# Designing a nanobody against a DUF6881 domain-containing protein

Target, a DUF6881 domain-containing protein from Actinomycetes: MTTRYYQRVRWLHDDPDDPVLLWAEVVDGWEVRKVDEFVDGHLVWADGEKESESTVLGTAPVPAPEEIAQKPQFLIKLVDRETFERVWQRALASGK

Starting nanobody, numbered sequentially rather than by an antibody scheme: EVQLLESGGGEVQPGGSLRLSCAASGFTYLIIGMSWYRQAPGKQREWVSTIYSGDRTDYAESVKGRFTISRDNAKNTLYLQMSSLRAEDTAVYYCAALGVGRSRYSARRPEGQGYWGQGTLVTVKP

Here is the predicted structure of the unmutated complex.
Amino acid sequence: MTTRYYQRVRWLHDDPDDPVLLWAEVVDGWEVRKVDEFVDGHLVWADGEKESESTVLGTAPVPAPEEIAQKPQFLIKLVDRETFERVWQRALASGK
Amino acid sequence: EVQLLESGGGEVQPGGSLRLSCAASGFTYLIIGMSWYRQAPGKQREWVSTIYSGDRTDYAESVKGRFTISRDNAKNTLYLQMSSLRAEDTAVYYCAALGVGRSRYSARRPEGQGYWGQGTLVTVKP
Repeated sequence: MTTRYYQRVRWLHDDPDDPVLLWAEVVDGWEVRKVDEFVDGHLVWADGEKESESTVLGTAPVPAPEEIAQKPQFLIKLVDRETFERVWQRALASGK
Repeated sequence: EVQLLESGGGEVQPGGSLRLSCAASGFTYLIIGMSWYRQAPGKQREWVSTIYSGDRTDYAESVKGRFTISRDNAKNTLYLQMSSLRAEDTAVYYCAALGVGRSRYSARRPEGQGYWGQGTLVTVKP
């Protein structure tokens, strides 16, 4: 049985070189698509075959949402496919 | 938060082989690459190899064709298969994790405050 879900994680920090929103499509515990959003609105994306800039998918399993929620620097929300797809399409369009 | 534990070092004859392992545990969120570095006595730490998602790999010129980096997703473990070992490969080998952006999981050059495991010694006997 395959598990698939979509999440948005707000990452609380003050470093402009790190993303502030981390969007992911997770399948069986692995990222299969992601969008990282920076404080200035810049978006980067990856899907395992292509990526914008130097961003790549994670090389370790994504922790369960409950585990991420235990960390004070992360605010996680599960989102539906439609919400993720809108962000994904924005990221693809911005890379042009 | 992430813990990196190297193993598999030891003594080997010239021309021999060893496989190093690096187990990643703890909170592994936002890790986008894993690397091996090494430090020989009296020298600065040098990059050996990196693996990213999609099995994309890269190697230092001095080890190309002799070393192979790989991973086992089920065990969350990184490997370095070393073959045709030479005396100049004698070093402490370190595992490092590369994080998204400049996060705490970034594997940076030693002078840039990298994040490392404890190391495992490889000695190639004369």

All structures and outcomes here are computed predictions, not laboratory measurements.

## CDR1 and the neighbouring loops

Is predicted binding enhanced by Phe27→Tyr + Ile32→Gln + Gly33→Leu + Ser53→Thr? In the starting nanobody, Phe27 rests against target Pro63, Glu67, Ile68, Lys71 and Phe74. Ile32 meets target Val56, Gly33 grazes target Thr59, and Ser53 hydrogen-bonds to the backbone of target Leu57.

Result: No, predicted binding is greatly diminished, and the starting sequence remains the working design. The variant cannot be placed reliably on the target. Leucine may crowd the space at Gly33, but any of the four substitutions could be responsible.

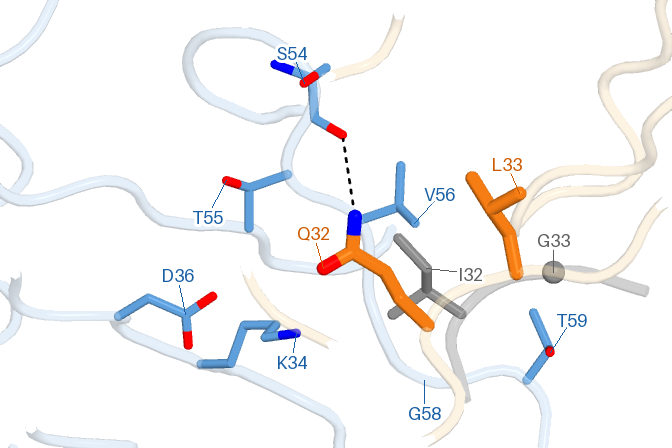
Ile32→Gln and Gly33→Leu near target Val56 and Thr59, with old side chains gray, new ones orange and target residues blue. Here and below, any dashes link polar atoms that lie close in one sampled model; a bond that most other predictions lack is treated as absent in the text.

Relative to the working design, is Thr28→Tyr + Tyr29→Ile + Ile32→Leu + Gly33→Thr predicted to bind more tightly or more loosely? Tyr29 lies in a hydrophobic patch of target Val9, Leu22, Val62, Pro63, Ile68 and Phe74. Ile32 touches target Val56, while Thr28 and Gly33 only skim the surface.

Result: Much more loosely, by prediction. No dependable binding arrangement emerges. One possibility is that the shorter, branched isoleucine cannot cover the patch as an aromatic ring does.

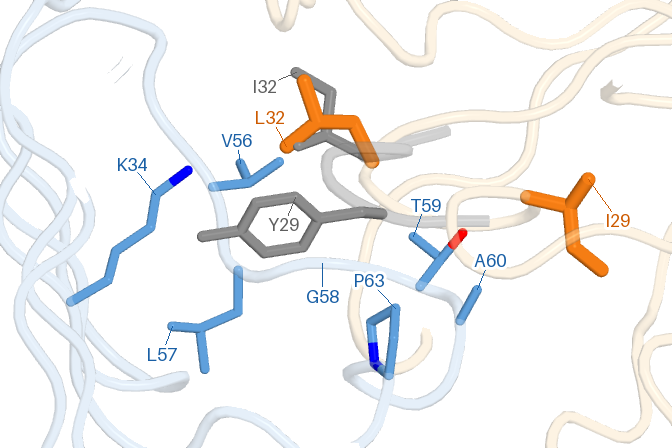
Tyr29→Ile and Ile32→Leu, overlaid on the earlier design's pose, near target Val56 and Pro63.

Is modelled binding preserved, improved or reduced following Thr28→Leu + Ile32→Val + Gly54→Arg + Gly99→Lys? Thr28 brushes target Ala60 and Pro61, Ile32 touches target Val56, and neither glycine has a lasting contact.

Result: Improved in the model, and this becomes the working design. Leu28 rests on target Ala60, Val32 stays on target Val56, Arg54 reaches target Gly48, and Lys99 grazes target Trp11. The binder's unchanged Arg102 gains contacts with target Asp17 and Phe38 and a salt bridge to target Asp40. Added packing and a better seated CDR3 may both contribute.

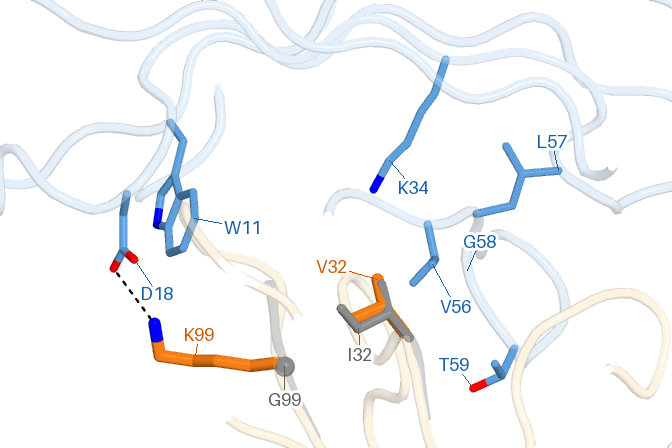
Ile32→Val and Gly99→Lys near target Trp11, Asp18 and Val56.

## The CDR1 aromatics and CDR3

Does Tyr29→Pro + Val100→Thr + Ser103→Gly + Gly114→Ser improve predicted recognition of the target? Tyr29 occupies the hydrophobic patch, Val100 leans on target Trp11, Ser103 skims target Ser54, and Gly114 has no regular partner.

Result: No, predicted recognition worsens sharply. Pro29 keeps only target Pro63, and neighbouring Leu30 loses target Leu22 and Phe74. Thr100 forms hydrogen bonds to target Lys34, Asp36 and Thr55, but these probably cannot offset the lost CDR1 packing.

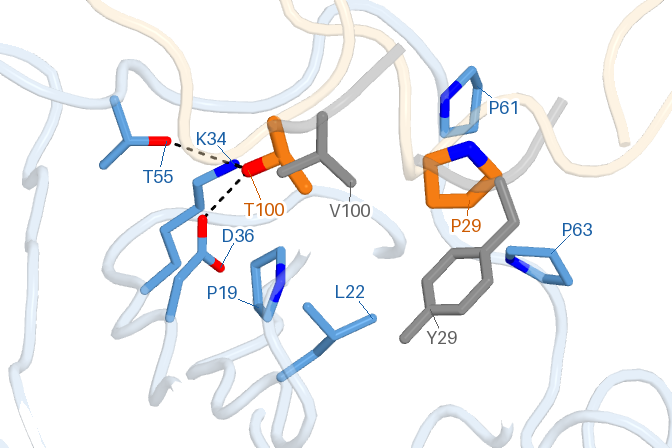
Tyr29→Pro and Val100→Thr near target Leu22, Lys34, Asp36 and Pro63.

Does Phe27→Glu + Arg102→Met + Ser103→His + Arg104→Leu leave computed binding intact? Phe27 covers the target around Ile68 and Phe74. Arg102 contacts target Asp17 and Phe38 and pairs with target Asp40, while Ser103 and Arg104 brush target Ser54.

Result: No, it severely impairs computed binding, leaving no trustworthy structure of the complex. Placing a carboxylate on a largely nonpolar surface and removing a positive charge from an acidic one are both plausible causes.

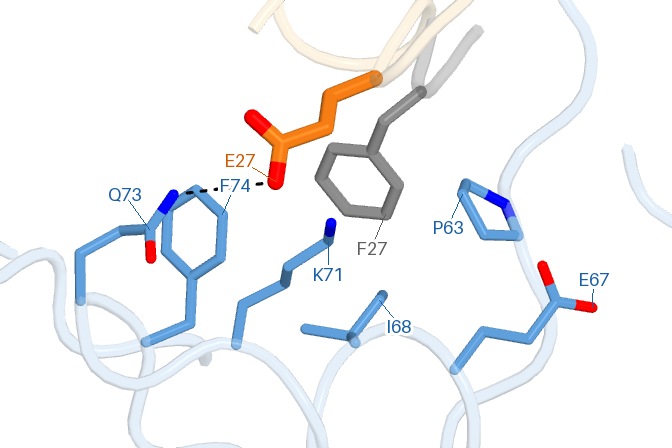
Phe27→Glu near target Pro63, Glu67, Ile68 and Phe74.

## CDR2 and the centre of CDR3

Would Leu28→Lys + Tyr52→Phe + Ser53→Asn + Gly101→Ser be expected to compromise the binder's hold? Leu28, Tyr52 and Ser53 sit against target Ala60, Val56 and Leu57, respectively. Gly101 lightly touches target Asp17, Asp18, Pro19 and Phe38.

Result: Yes, the predicted hold is far weaker. The variant's position is too uncertain for contacts to explain why, although there may be little room for a side chain at binder position 101.

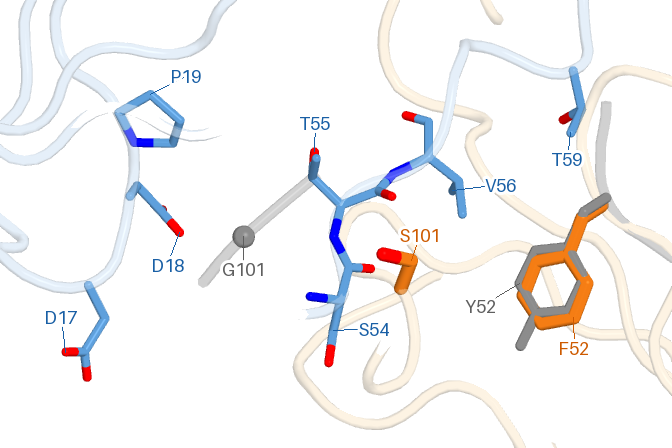
Gly101→Ser and Tyr52→Phe, overlaid on the earlier design's pose, near target Asp18, Pro19 and Val56.

Is predicted binding enhanced by Tyr52→Phe + Val100→Thr? Tyr52 lies against target Val56, and Val100 against target Trp11.

Result: Yes, predicted binding is enhanced, and both substitutions enter the working design. Phe52 stays on target Val56. Thr100 meets target Pro19 and hydrogen-bonds to target Lys34 and Asp36. The Gly101 backbone also bonds to that aspartate, and Tyr29 to target Gln7. Threonine resembles valine in shape but offers a hydroxyl to these charged groups, which probably helps, though Phe52 may share the credit. Both substitutions appeared earlier in losing variants, so a poor combination can conceal useful changes.

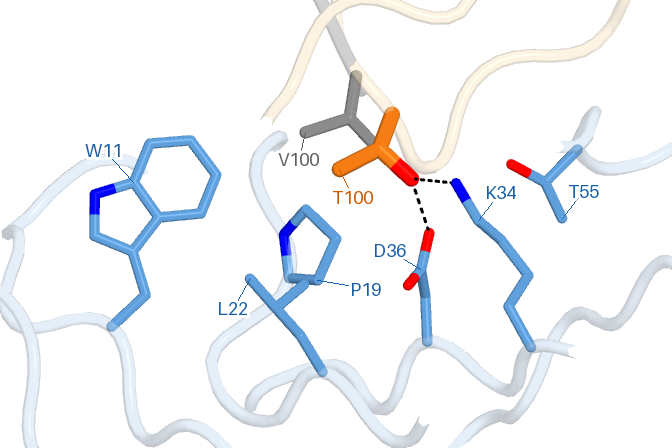
Val100→Thr near target Trp11, Pro19, Lys34 and Asp36.

Is Phe52→Glu + Arg54→Tyr + Gly101→Lys + Arg104→Val modelled as a tighter or a looser binder than the working design? Phe52 touches target Val56, and Arg54 target Gly48. The Gly101 backbone bonds to target Asp36 and Thr55, and Arg104 forms a salt bridge with target Glu51.

Result: Far looser in the model. Lys101 pairs with target Asp15 and Asp18, but the glycine's backbone bonds disappear, as does a salt bridge from Lys99 to target Asp18. Val104 trades its salt bridge for a backbone bond to target Ser54, Tyr54 adds target Leu57, and Glu52 sets a charge against nonpolar target Val56. The new contacts seem to be worth less than those they displace.

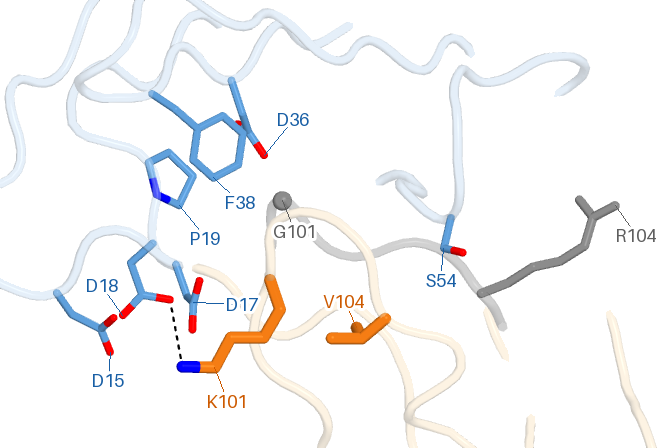
Gly101→Lys and Arg104→Val near target Asp15, Asp18, Asp36 and Ser54.

Is computed binding preserved, improved or reduced following Phe52→Tyr + Arg104→Val? Phe52 rests on target Val56, and Arg104 pairs with target Glu51.

Result: Computed binding is reduced. Tyr52 keeps the contact with target Val56, which Val104 merely grazes. The missing salt bridge is a likely cost, but the restored hydroxyl at position 52 cannot be ruled out.

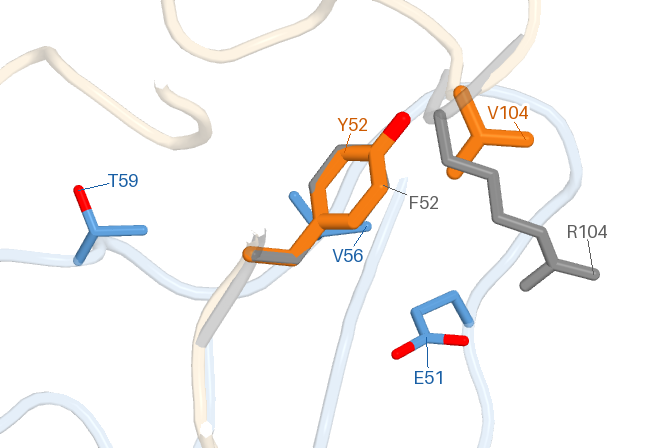
Arg104→Val and Phe52→Tyr near target Glu51 and Val56.

Does Arg54→Ala + Arg104→Lys confer better predicted recognition? Arg54 lies on target Gly48, and Arg104 bridges to target Glu51.

Result: No, predicted recognition is about the same, and the working design stands. Ala54 loses contact, Lys104 bonds to the backbone of target Lys50, and binder Arg56 gains a salt bridge to target Glu53. Either the two replaced arginines are dispensable or the new polar contacts compensate for them.

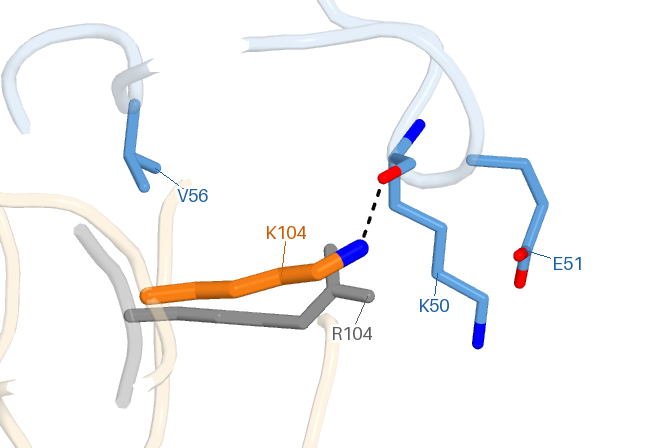
Arg104→Lys near target Lys50 and Glu51.

Does Gly101→Lys + Arg102→Tyr leave modelled binding intact? Gly101 bonds through its backbone to target Asp36 and Thr55. Arg102 bonds to the backbone of target Asp17 and pairs with target Asp18.

Result: No, modelled binding is badly impaired. Lys101 finds no stable partner, Tyr102 only brushes target Ser54, and Lys99 loses its salt bridge to target Asp18. Net charge is unchanged, which suggests that this acidic region needs the charge in a particular place and a loop shaped to deliver it.

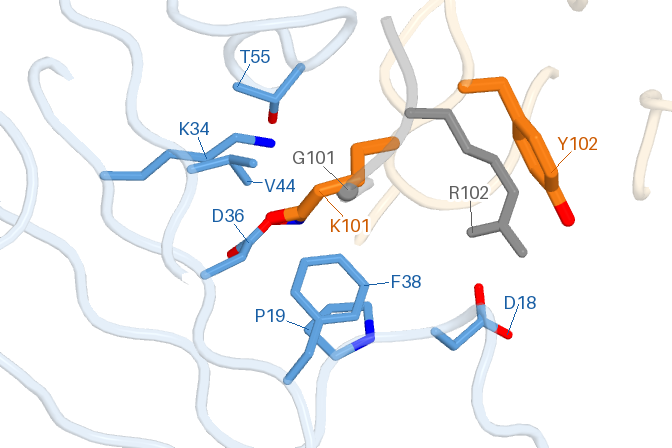
Gly101→Lys and Arg102→Tyr near target Asp18, Asp36 and Thr55.

## Contacts across the three loops

Would Tyr29→Phe + Ser53→Ala + Ser103→Gly + Tyr105→Asp be expected to compromise the hold? Tyr29 fills the hydrophobic patch and bonds to target Gln7. Ser53 touches target Leu57, Ser103 skims target Glu53 to Thr55, and Tyr105 leans on target Glu53.

Result: Unlikely; the predicted hold stays about the same, and the working design is kept. Phe29 lacks the hydrogen bond but retains target Pro63, Ile68 and Phe74. Ala53 stays on target Leu57, Gly103 makes a backbone bond with target Ser54, and Asp105 loses contact. The ring at position 29 appears to matter more than its hydroxyl.

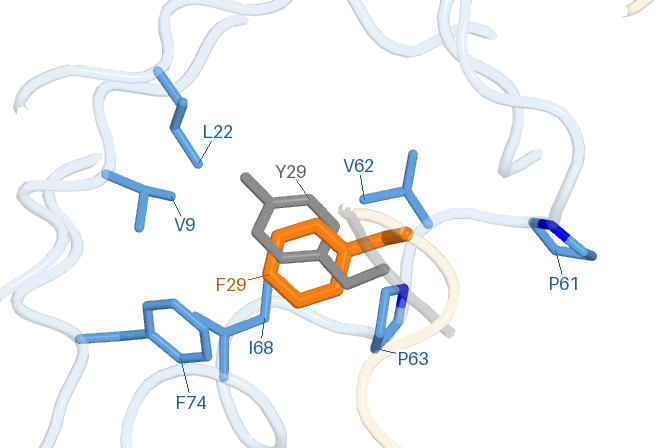
Tyr29→Phe near target Leu22, Pro63, Ile68 and Phe74.

Is predicted binding enhanced by Ser53→Ala + Arg56→Asp + Ser106→Ala + Gly112→Ala? Ser53 rests on target Leu57, and binder Arg56 grazes target Glu51 and Val56. Ser106 and Gly112 make no consistent contact.

Result: Yes, predicted binding is enhanced, and this becomes the working design. Asp56 forms a salt bridge with target Lys50, against which Arg104 now also lies despite their like charges. Ala53 touches the target only lightly, and the other new alanines find no partner. The charge reversal is the most apparent explanation, though it is not tested alone.

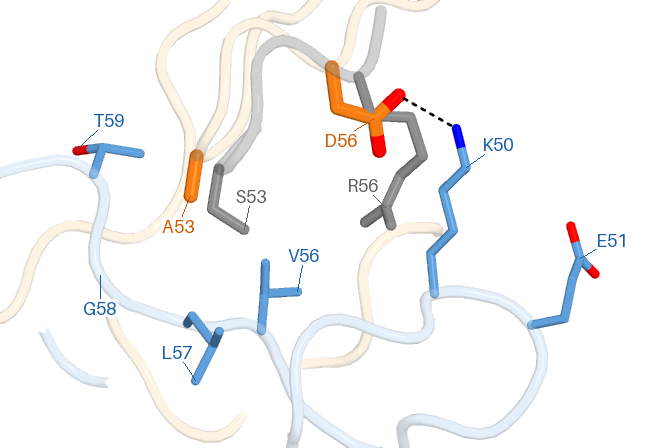
Ser53→Ala and Arg56→Asp near target Lys50, Glu51 and Leu57.

Is Gly33→Pro + Tyr105→Trp predicted to be a tighter or a looser binder than the working design? Gly33 has only a glancing contact with target Thr59, as Tyr105 does with target Glu51.

Result: Much looser, by prediction, with no reliable placement on the target. Proline restricts the backbone and removes its hydrogen-bond donor, so it may distort the end of CDR1. The bulkier tryptophan could also contribute.

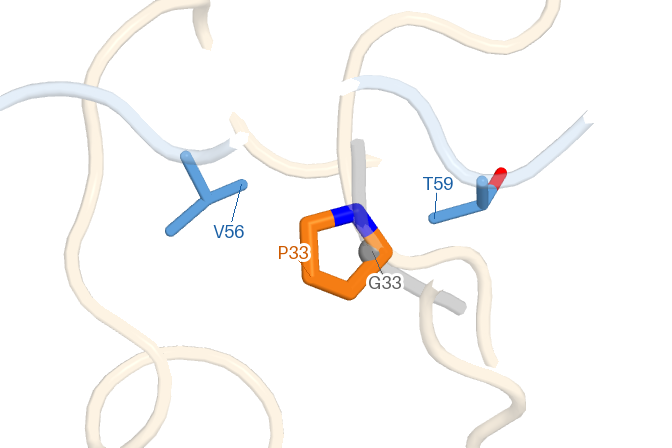
Gly33→Pro near target Val56 and Thr59.

Is modelled binding preserved, improved or reduced following Val32→Gln + Phe52→Tyr + Arg54→Gly + Ser103→Gly? Val32 covers target Val56 and Leu57, and Phe52 shares that valine. Arg54 and Ser103 touch the target only faintly.

Result: Greatly reduced in the model. Gln32 hydrogen-bonds to target Thr55 and the backbone of target Val56, and Gly103 bonds to target Ser54. However, Asp56 loses its salt bridge to target Lys50, and Tyr29 loses target Gln7 and Val9. A longer, polar side chain at position 32 may shift the binder enough to disturb contacts elsewhere.

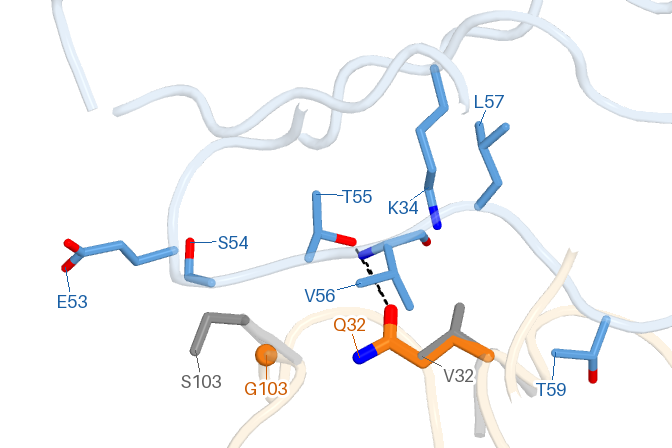
Val32→Gln and Ser103→Gly near target Ser54, Thr55, Val56 and Leu57.

Does Tyr29→Asn + Leu30→Val + Asp56→Gln + Arg102→Tyr improve computed recognition? Tyr29 spans the hydrophobic patch, and Leu30 meets target Trp11 and Phe74. Asp56 pairs with target Lys50, and Arg102 with target Asp18.

Result: No, computed recognition is far worse. Val30 keeps its partners, but Asn29 reaches only target Pro63, and both salt bridges vanish. A new one from Lys99 to target Asp15 apparently cannot make up for losses in all three loops.

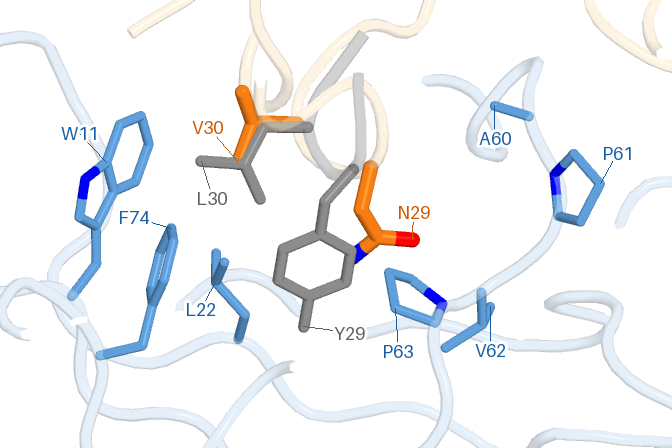
Tyr29→Asn and Leu30→Val near target Trp11, Pro63 and Phe74.

## The whole interface

The best design carries Thr28→Leu + Ile32→Val + Tyr52→Phe + Ser53→Ala + Gly54→Arg + Arg56→Asp + Gly99→Lys + Val100→Thr + Ser106→Ala + Gly112→Ala. It is predicted to bind far better than the starting nanobody, and its interface is modelled with confidence.

Final sequence: EVQLLESGGGEVQPGGSLRLSCAASGFLYLIVGMSWYRQAPGKQREWVSTIFARDDTDYAESVKGRFTISRDNAKNTLYLQMSSLRAEDTAVYYCAALKTGRSRYAARRPEAQGYWGQGTLVTVKP

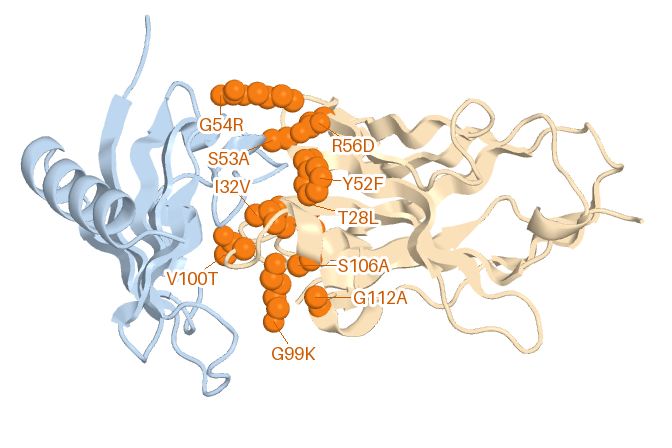
The final complex, with the target pale blue, the binder pale orange and side chains that differ from the start as orange spheres.

## What this target wants from a binder

In CDR1, the predictions favor aromatic rings at positions 27 and 29 over the target patch around Pro63, Ile68 and Phe74, with Leu30 beside target Trp11. Tyrosine or phenylalanine can serve at 29. The Ile31 backbone bonds to target Thr59, and a compact nonpolar Val32 suits target Val56 and Leu57.

In CDR2, they favor Phe52 on target Val56 and an acidic residue at binder position 56 facing target Lys50. In CDR3, they favor basic Lys99 and Arg102 beside target Asp18, a small hydroxyl-bearing Thr100 for target Lys34 and Asp36, and Gly101 for close backbone bonding. Position 104 appears to accept arginine or lysine.

The predictions disfavor variants that remove either CDR1 ring, put glutamine at 32 or a nonpolar residue at 104, or replace Gly33, Gly101 or Arg102. Each of these changes comes with other substitutions, so the cautions are inferences from combinations.